The target was a DUF6883 domain-containing protein from Chromatiaceae.

Target sequence: MKIPNYSNAVVEARKVADYLLSLKHPEGESKARFFLGWGFSRRRWQLLASALTKHAEENDYSAAIQGKHGTKYVVVGSISAPKGTTPPIKTIWMVDDEEEYPRLITAYPES

Starting nanobody, numbered sequentially along the chain: EVQLVESGGGLVQAGGSLRLSCVASGIITDSDALAWYRQPPGNERDWVATIVRRATYYADSVKGRFTVSRDNAKNTLYLQMNSLEPEDTATYYCWDFMKKIWGQGTLVTVSS

Predicted starting complex, target first:
């Protein structure tokens, strides 16, 4: 099954440009090294945003974790990177009880 | 091969509106990330708006005044520009992130 309402999934510009692609972010640096190394860039952050929304659309979720205010969904699958590789990644999405669309929490390599 | 052609530019008074179109020729079925950029006279090309699948993103300078949209059946990207200001004067270009192609541009002139 796909995550609910995946066609309306949201990837915030700041999540991509200032976290997943930022070597200066203390919690995101290790993730940024992978995405930058695969050819994504802050200047073209839109490419990673597109790849992450496509990742949620093309792959089934592997886990759904219900919390107090909503459900987190874990999606595992390959991403098409600018350098031509297809590395496996994990994306984590939140669907709040009051909001019907998924929003990206984080993404990183699947090992 | 795919080409992008912008249209809808022209002369408009401040406070006015214009709707730009960017029509793709050829195959555009998998272009998920499209954008509008603009180049003011004598300046570099600046990002204006992006549509990624269904999500829209805007530069701070146009937020609330401009709306980007697409019609996949017509292979067309749109930019609705409202409350135009003289600072919006520029050549507007569409850009396809997946195919790495620019359009030829359409001139928008906003007079005071």
């Amino acid at each position: 099954m796909k995550i609910p309402n995946y066609s309306n999934a949201v990837v915030e510009a700041r999540k991509v440009a200032d976290y997943l692609l930022s070597l200066k972010h203390p919690e995101g640096e290790s993730k940024a090294r992978f995405f930058l190394g695969w050819g994504f860039s802050r200047r073209r952050w839109q490419l990673l945003a597109s790849a992450l929304t496509k990742h949620a659309e093309e792959n089934d979720y592997s886990a759904a974790i219900q919390g107090k205010h909503g459900t987190k969904y874990v999606v595992v699958g390959s991403i098409s990177a600018p350098k031509g590789t297809t590395p496996p990644i994990k994306t984590i999405w939140m669907v709040d009880d009051e909001e019907e669309y998924p929003r990206l929490i984080t993404a990183y390599p699947e090992s | 091969e795919v080409q992008l052609v912008e249209s809808g530019g022209g002369l408009v008074q401040a406070g006015g509106s214009l709707r730009l179109s960017c029509v793709a020729s050829g195959i555009i079925t998998d272009s998920d990330a499209l954008a509008w950029y603009r180049q003011p006279p004598g300046n570099e090309r600046d990002w204006v708006a992006t549509i990624v699948r269904r999500a829209t993103y805007y530069a701070d300078s146009v937020k609330g005044r401009f709306t980007v949209s697409r019609d996949n059946a017509k292979n067309t990207l749109y930019l609705q520009m409202n409350s135009l200001e003289p600072e919006d004067t520029a050549t507007y270009y569409c850009w396809d992130f997946m195919k790495k192609i620019w359009g030829q541009g359409t001139l928008v002139t906003v007079s005071s």

All structures and binding effects described here were computed, and none was measured in an experiment.

## Round 1: D32K

D32K, in CDR1, was predicted to destabilize the complex severely. The aspartate had only grazed the target's S50 and K54, yet the lysine variant could not be placed reliably. A positive charge beside K54 was probably unwelcome. The starting nanobody remained the working design.

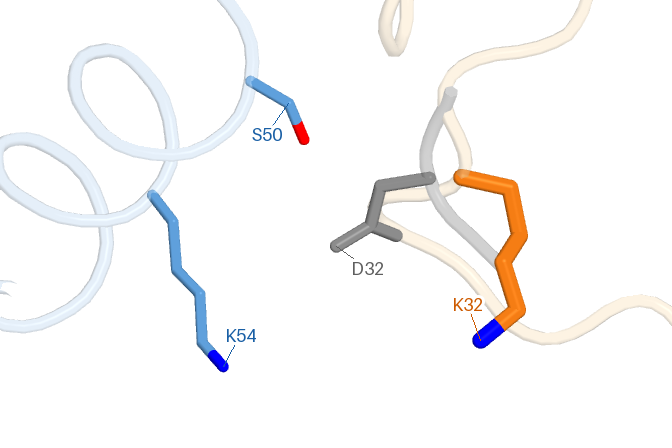
D32K near target S50 and K54, with the old side chain gray, the new one orange and target residues blue. The close-ups each come from a single predicted structure, whose polar contacts are dashed; only those that persist from model to model count as bonds in the text.

## Round 2: D32Y/Y57V

D32Y/Y57V came out far behind in the prediction, with no dependable binding position. In CDR2, Y57 had hydrogen-bonded to the backbone of target V11 and rested against A13 and W45. Valine has neither the reach nor the hydroxyl for that role, although losing the charge at 32 may also have mattered.

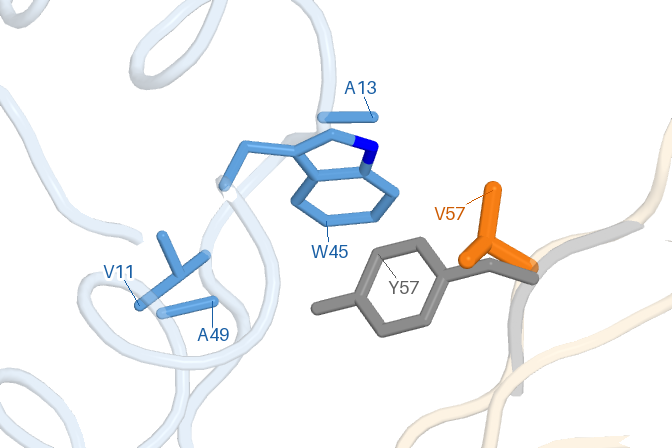
Y57V overlaid on the earlier pose, with target V11, A13 and W45.

## Round 3: T50S/V52F/Y57F

The CDR2 mutations T50S/V52F/Y57F were predicted to be strongly destabilizing and left the docking uncertain. T50 had lain against and hydrogen-bonded to target Q46, while V52 touched target S50. Serine removed a methyl, F52 added bulk against a helix, and F57 lacked the tyrosine hydroxyl. Any of these could have been responsible.

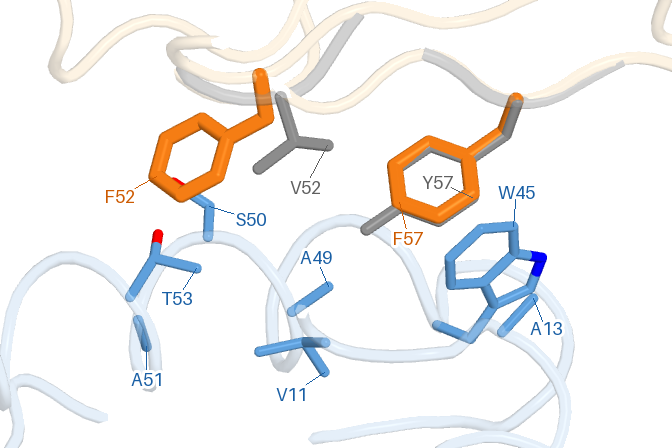
Y57F and V52F overlaid on the earlier pose, with target V11, W45 and S50.

## Round 4: V52I/R53S

V52I/R53S came out ahead in the prediction and became the working design. Isoleucine extended the contact at 52 from target S50 to A49 and T53, plausibly fitting the helix better. Position 53 exchanged a salt bridge with target E57 for a hydrogen bond to the backbone of target S7.

Elsewhere, the binder's S31 met target K54 and made a backbone hydrogen bond to S50, and its A55 reached target V10. Its R54 lost a hydrogen bond to target N8. Neither mutation could be credited alone.

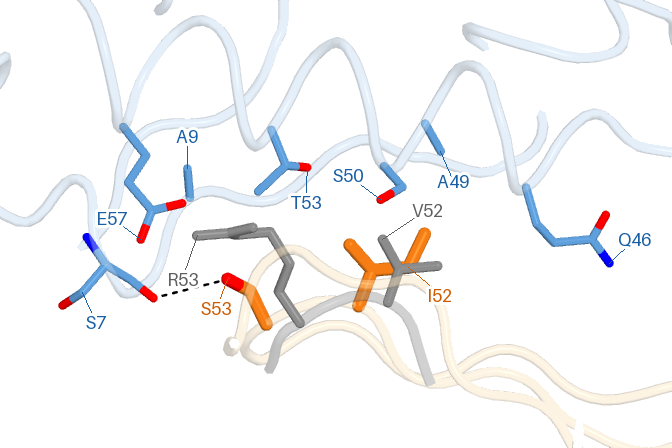
V52I and R53S with target S7, A49, S50, T53 and E57.

## Round 5: S53R/A55I/K100E

S53R/A55I/K100E was predicted to stabilize the complex, and all three mutations were carried forward. The restored R53 gave up serine's hydrogen bond, regained the salt bridge with target E57 and leaned on T53. I55 offered target V10 a larger hydrophobic partner. In CDR3, where K100 had made no lasting contact, glutamate paired with target R44. Each change made chemical sense, but their contributions were not separated.

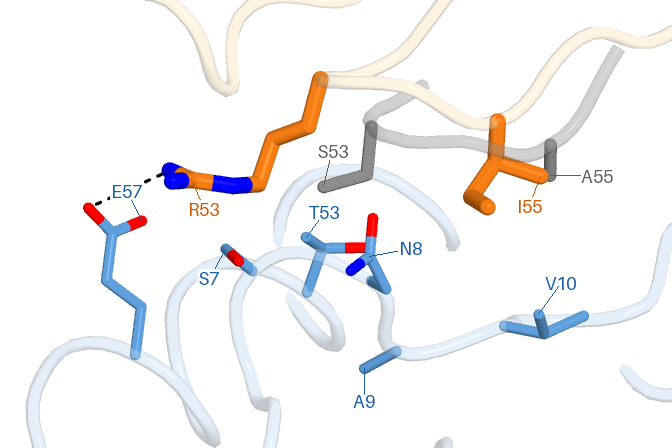
S53R and A55I with target S7, V10, T53 and E57.

## Round 6: R53K/I55L/Y57N

R53K/I55L/Y57N fell far behind the working design in the prediction, and its placement was unreliable. Lysine kept the charge facing target E57, and leucine kept a hydrophobic group for V10. Asparagine, unable to replace the ring against target A13 and W45, was the most drastic change, though not a proven cause.

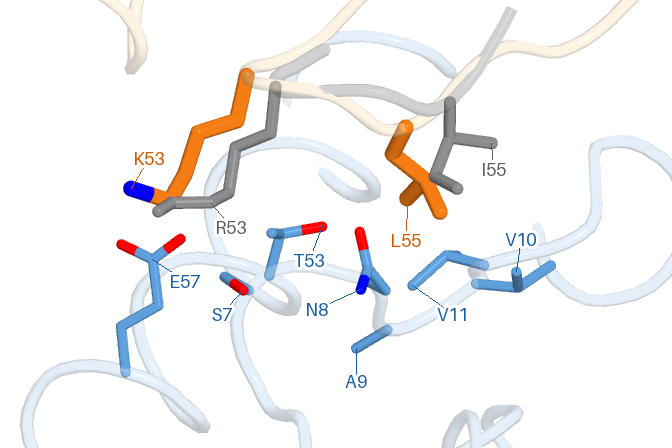
R53K and I55L with target V10, T53 and E57.

## Round 7: K99R

K99R, in CDR3, was predicted to stabilize the complex and joined the working design. Neither lysine nor arginine made persistent contact with the target, so the contacts did not explain the gain.

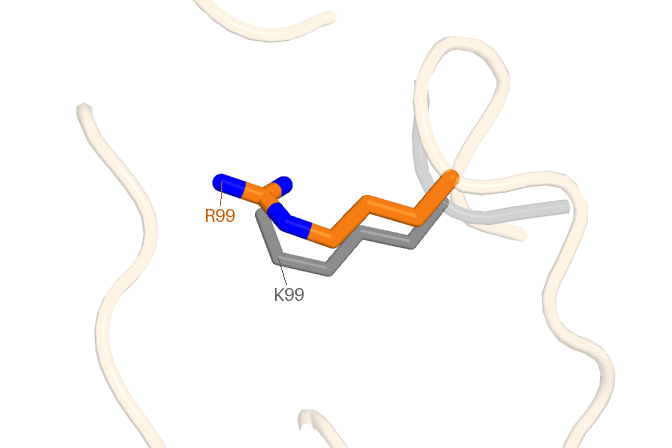
K99R, with no target residue close enough to be drawn.

## Round 8: S31T/I52L/Y57W

With S31T/I52L/Y57W, the predicted destabilization was large, and no trustworthy pose emerged. Threonine added a branch beside target S50 and K54, leucine reshaped the side chain against A49, S50 and T53, and tryptophan put a larger ring without a hydroxyl near V11. Keeping each residue's general character was apparently not enough.

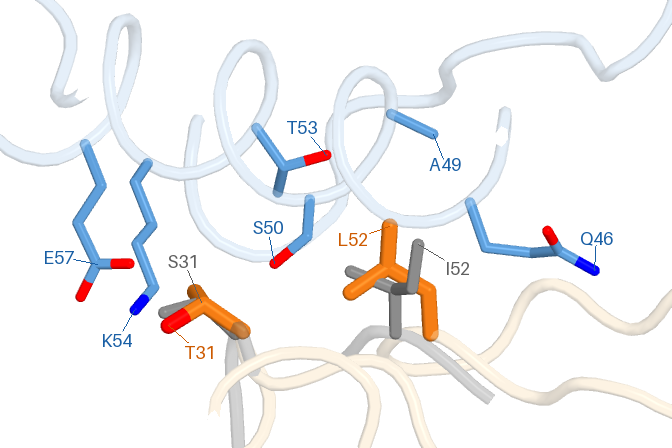
S31T and I52L with target A49, S50, T53 and K54.

## Round 9: D32S

D32S came out far behind in the prediction. By now D32 formed a salt bridge with target K54, whereas serine held no stable contact. The binder's S31 also lost touch with target K54, its A33 with Q46, and its R54 lost a regained hydrogen bond to N8. Together with D32K, this suggested that the negative charge helped seat the binder.

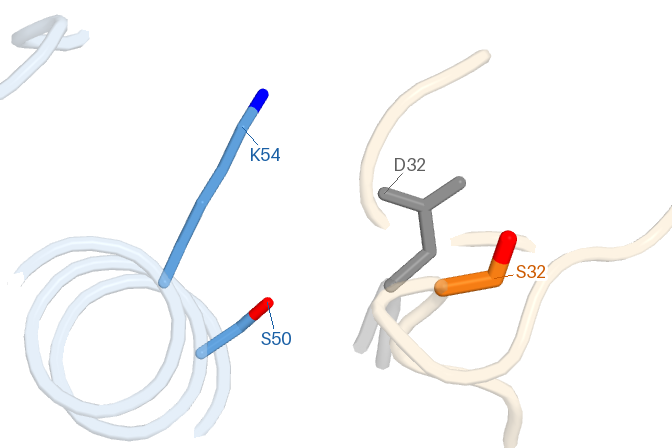
D32S with target S50 and K54.

## Round 10: I52F

I52F alone was predicted to destabilize the complex greatly, leaving no well-defined pose. Isoleucine had fitted against target A49, S50 and T53, and an aromatic ring was probably too bulky there. That may also have contributed to the result of round 3.

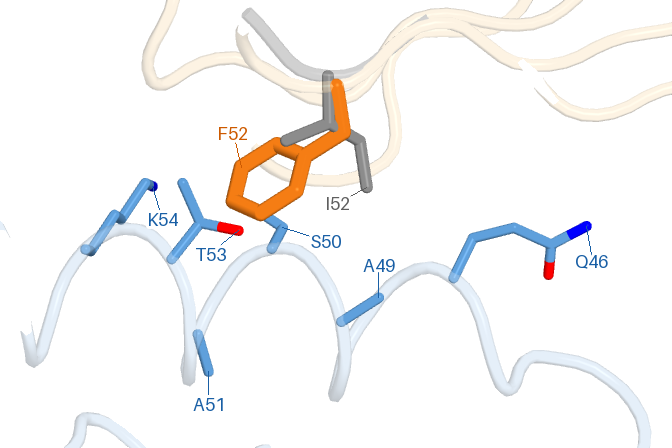
I52F overlaid on the earlier pose, with target A49, S50 and T53.

## Round 11: S31R

The prediction put S31R behind the working design. Arginine formed salt bridges with target E57 and E58, but serine's backbone hydrogen bond to S50 and contact with K54 disappeared. So did the binder's D32 salt bridge to target K54, its A33 contact with Q46 and its I52 contact with T53. The new charge pairs seemed to cost more in fit than they returned.

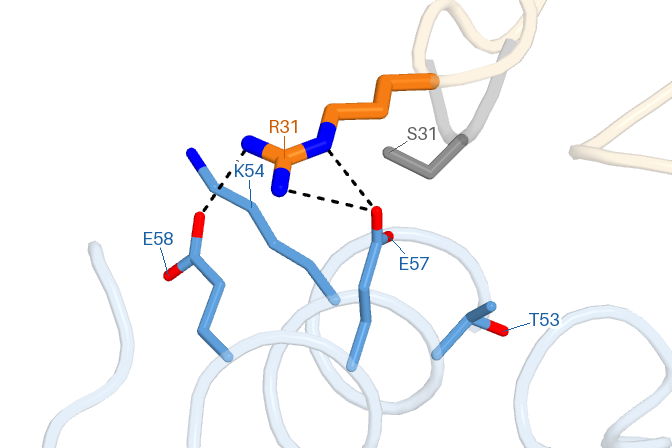
S31R with target K54, E57 and E58.

## Round 12: F97S

F97S, in CDR3, was predicted to be highly destabilizing. The ring had lain against target R44 and Q46, while serine merely brushed L47. The binder's T50 recovered a hydrogen bond to target Q46, but its I52 and R53 both lost contact with T53. The ring's broad surface probably helped hold the wider interface in place.

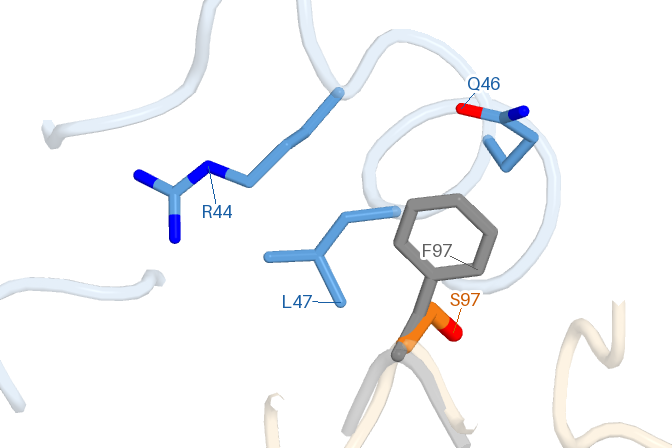
F97S with target R44, Q46 and L47.

## Round 13: T29R/I52T/R53N

T29R/I52T/R53N ended far behind in the prediction and could not be docked with confidence. In CDR1, T29 had only skimmed target K54, so arginine risked repulsion. Threonine offered the target helix less hydrophobic surface than I52, and asparagine could not keep the salt bridge to target E57. The loss could not be assigned to one mutation.

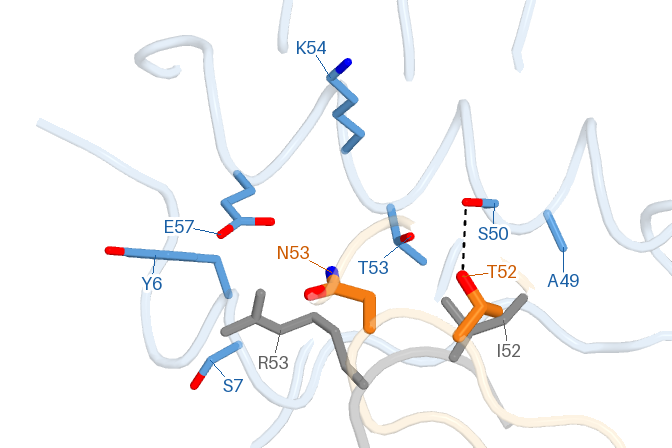
R53N and I52T with target S7, A49, S50, T53 and E57.

## Round 14: T29Y/S31Q/T50Q

A large destabilization was predicted for T29Y/S31Q/T50Q, whose binding position was unresolved. All three mutations enlarged small residues: T29 and S31 beside target K54, and T50 against target Q46. Crowding along the helix was a plausible cause.

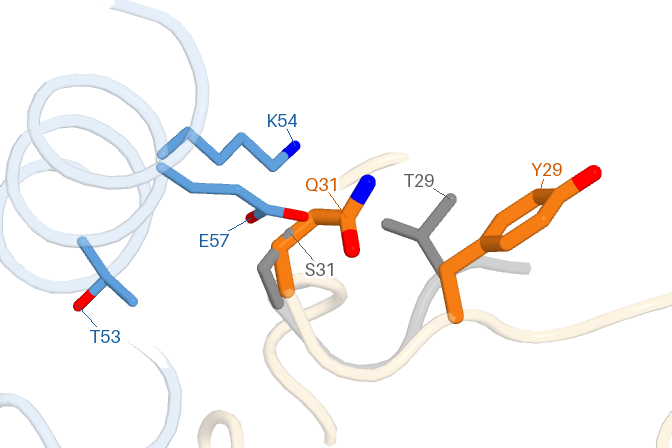
S31Q and T29Y overlaid on the earlier pose, with target T53, K54 and E57.

## Round 15: W95Y

W95Y came out about level in the prediction and was not kept. At the base of CDR3, tryptophan had made no consistent target contact, and tyrosine only just reached target R44. That arginine also gained a hydrogen bond from the binder's F97 backbone and a contact with its E100, without evident benefit.

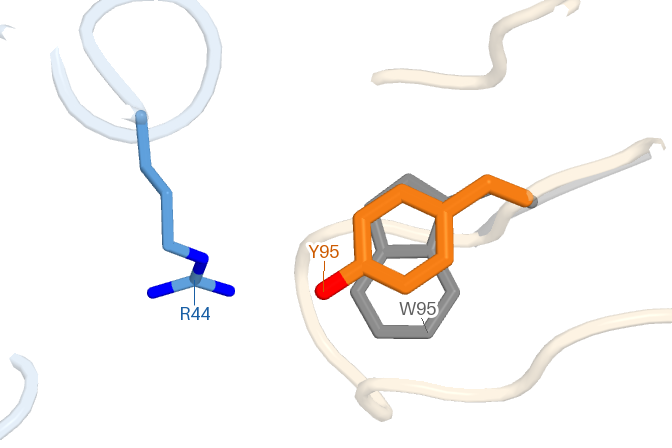
W95Y with target R44.

## Round 16: R53L/R54A

R53L/R54A was predicted to destabilize the complex sharply and gave no credible pose. R53 had touched target S7 and T53 and paired with E57, while R54 hydrogen-bonded to target N8. Neither replacement could make those polar interactions. Round 4 had come out ahead without either interaction, however, so their loss was probably not the whole explanation.

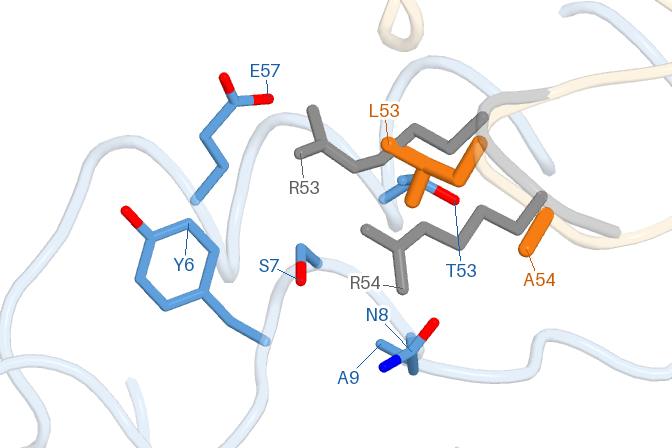
R53L and R54A overlaid on the earlier pose, with target S7, N8, T53 and E57.

## Round 17: D32Y/Y57I

D32Y/Y57I finished far behind in the prediction, with its placement in doubt. Tyrosine at 32 removed the charge that paired with target K54. Isoleucine at 57 lacked both the hydroxyl for the target's V11 backbone and the ring for A13 and W45. Round 9 suggested that the first loss might have sufficed.

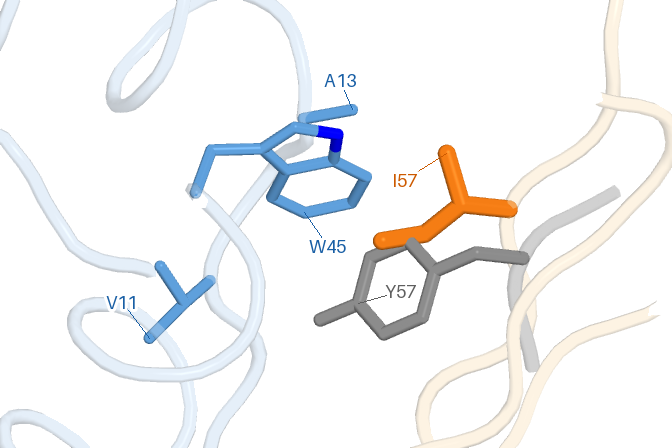
Y57I with target V11, A13 and W45.

## What the predictions favored

The best design was that of round 7, carrying V52I/A55I/K99R/K100E, with R53 restored. It came out far ahead of the start in the prediction, with a confidently modelled interface.

Final sequence: EVQLVESGGGLVQAGGSLRLSCVASGIITDSDALAWYRQPPGNERDWVATIIRRITYYADSVKGRFTVSRDNAKNTLYLQMNSLEPEDTATYYCWDFMREIWGQGTLVTVSS

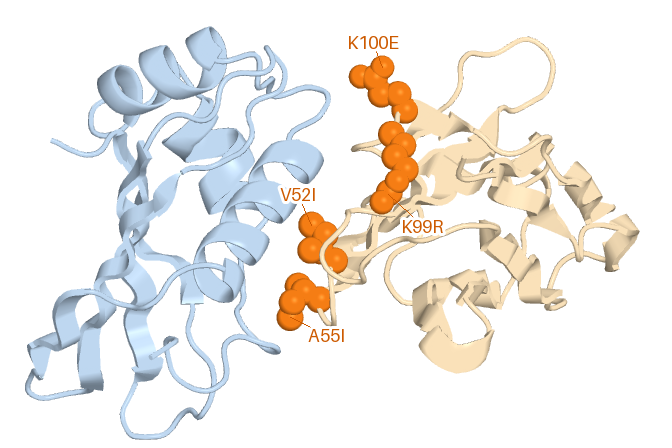
The final complex, with the target pale blue, the binder pale orange and side chains that differ from the start as orange spheres.

Along the target's helical face, the predictions favored an acidic residue at binder position 32 for K54, a small serine at 31 beside S50, and a compact, branched hydrophobe at 52. Arginine suited position 53, opposite target E57, although serine also appeared in an improved design. An aromatic ring at 97 covered target R44 and Q46, while the binder's A33 and T50 also met Q46 and its framework W47 met W45.

Toward the target's N-terminus, the favored binder had R54 for N8, I55 for V10, and Y57 for the V11 backbone, A13 and W45. Every variant replacing Y57 fell far behind, but each carried other mutations too. The roles of R99 and E100 were less clear, as neither was a steady part of the final interface.

The predictions argued most directly against removing or reversing the charge at 32, putting a bulky ring at 52, shrinking 97, or adding a long charged side chain at 31 that gained salt bridges at the expense of neighboring contacts.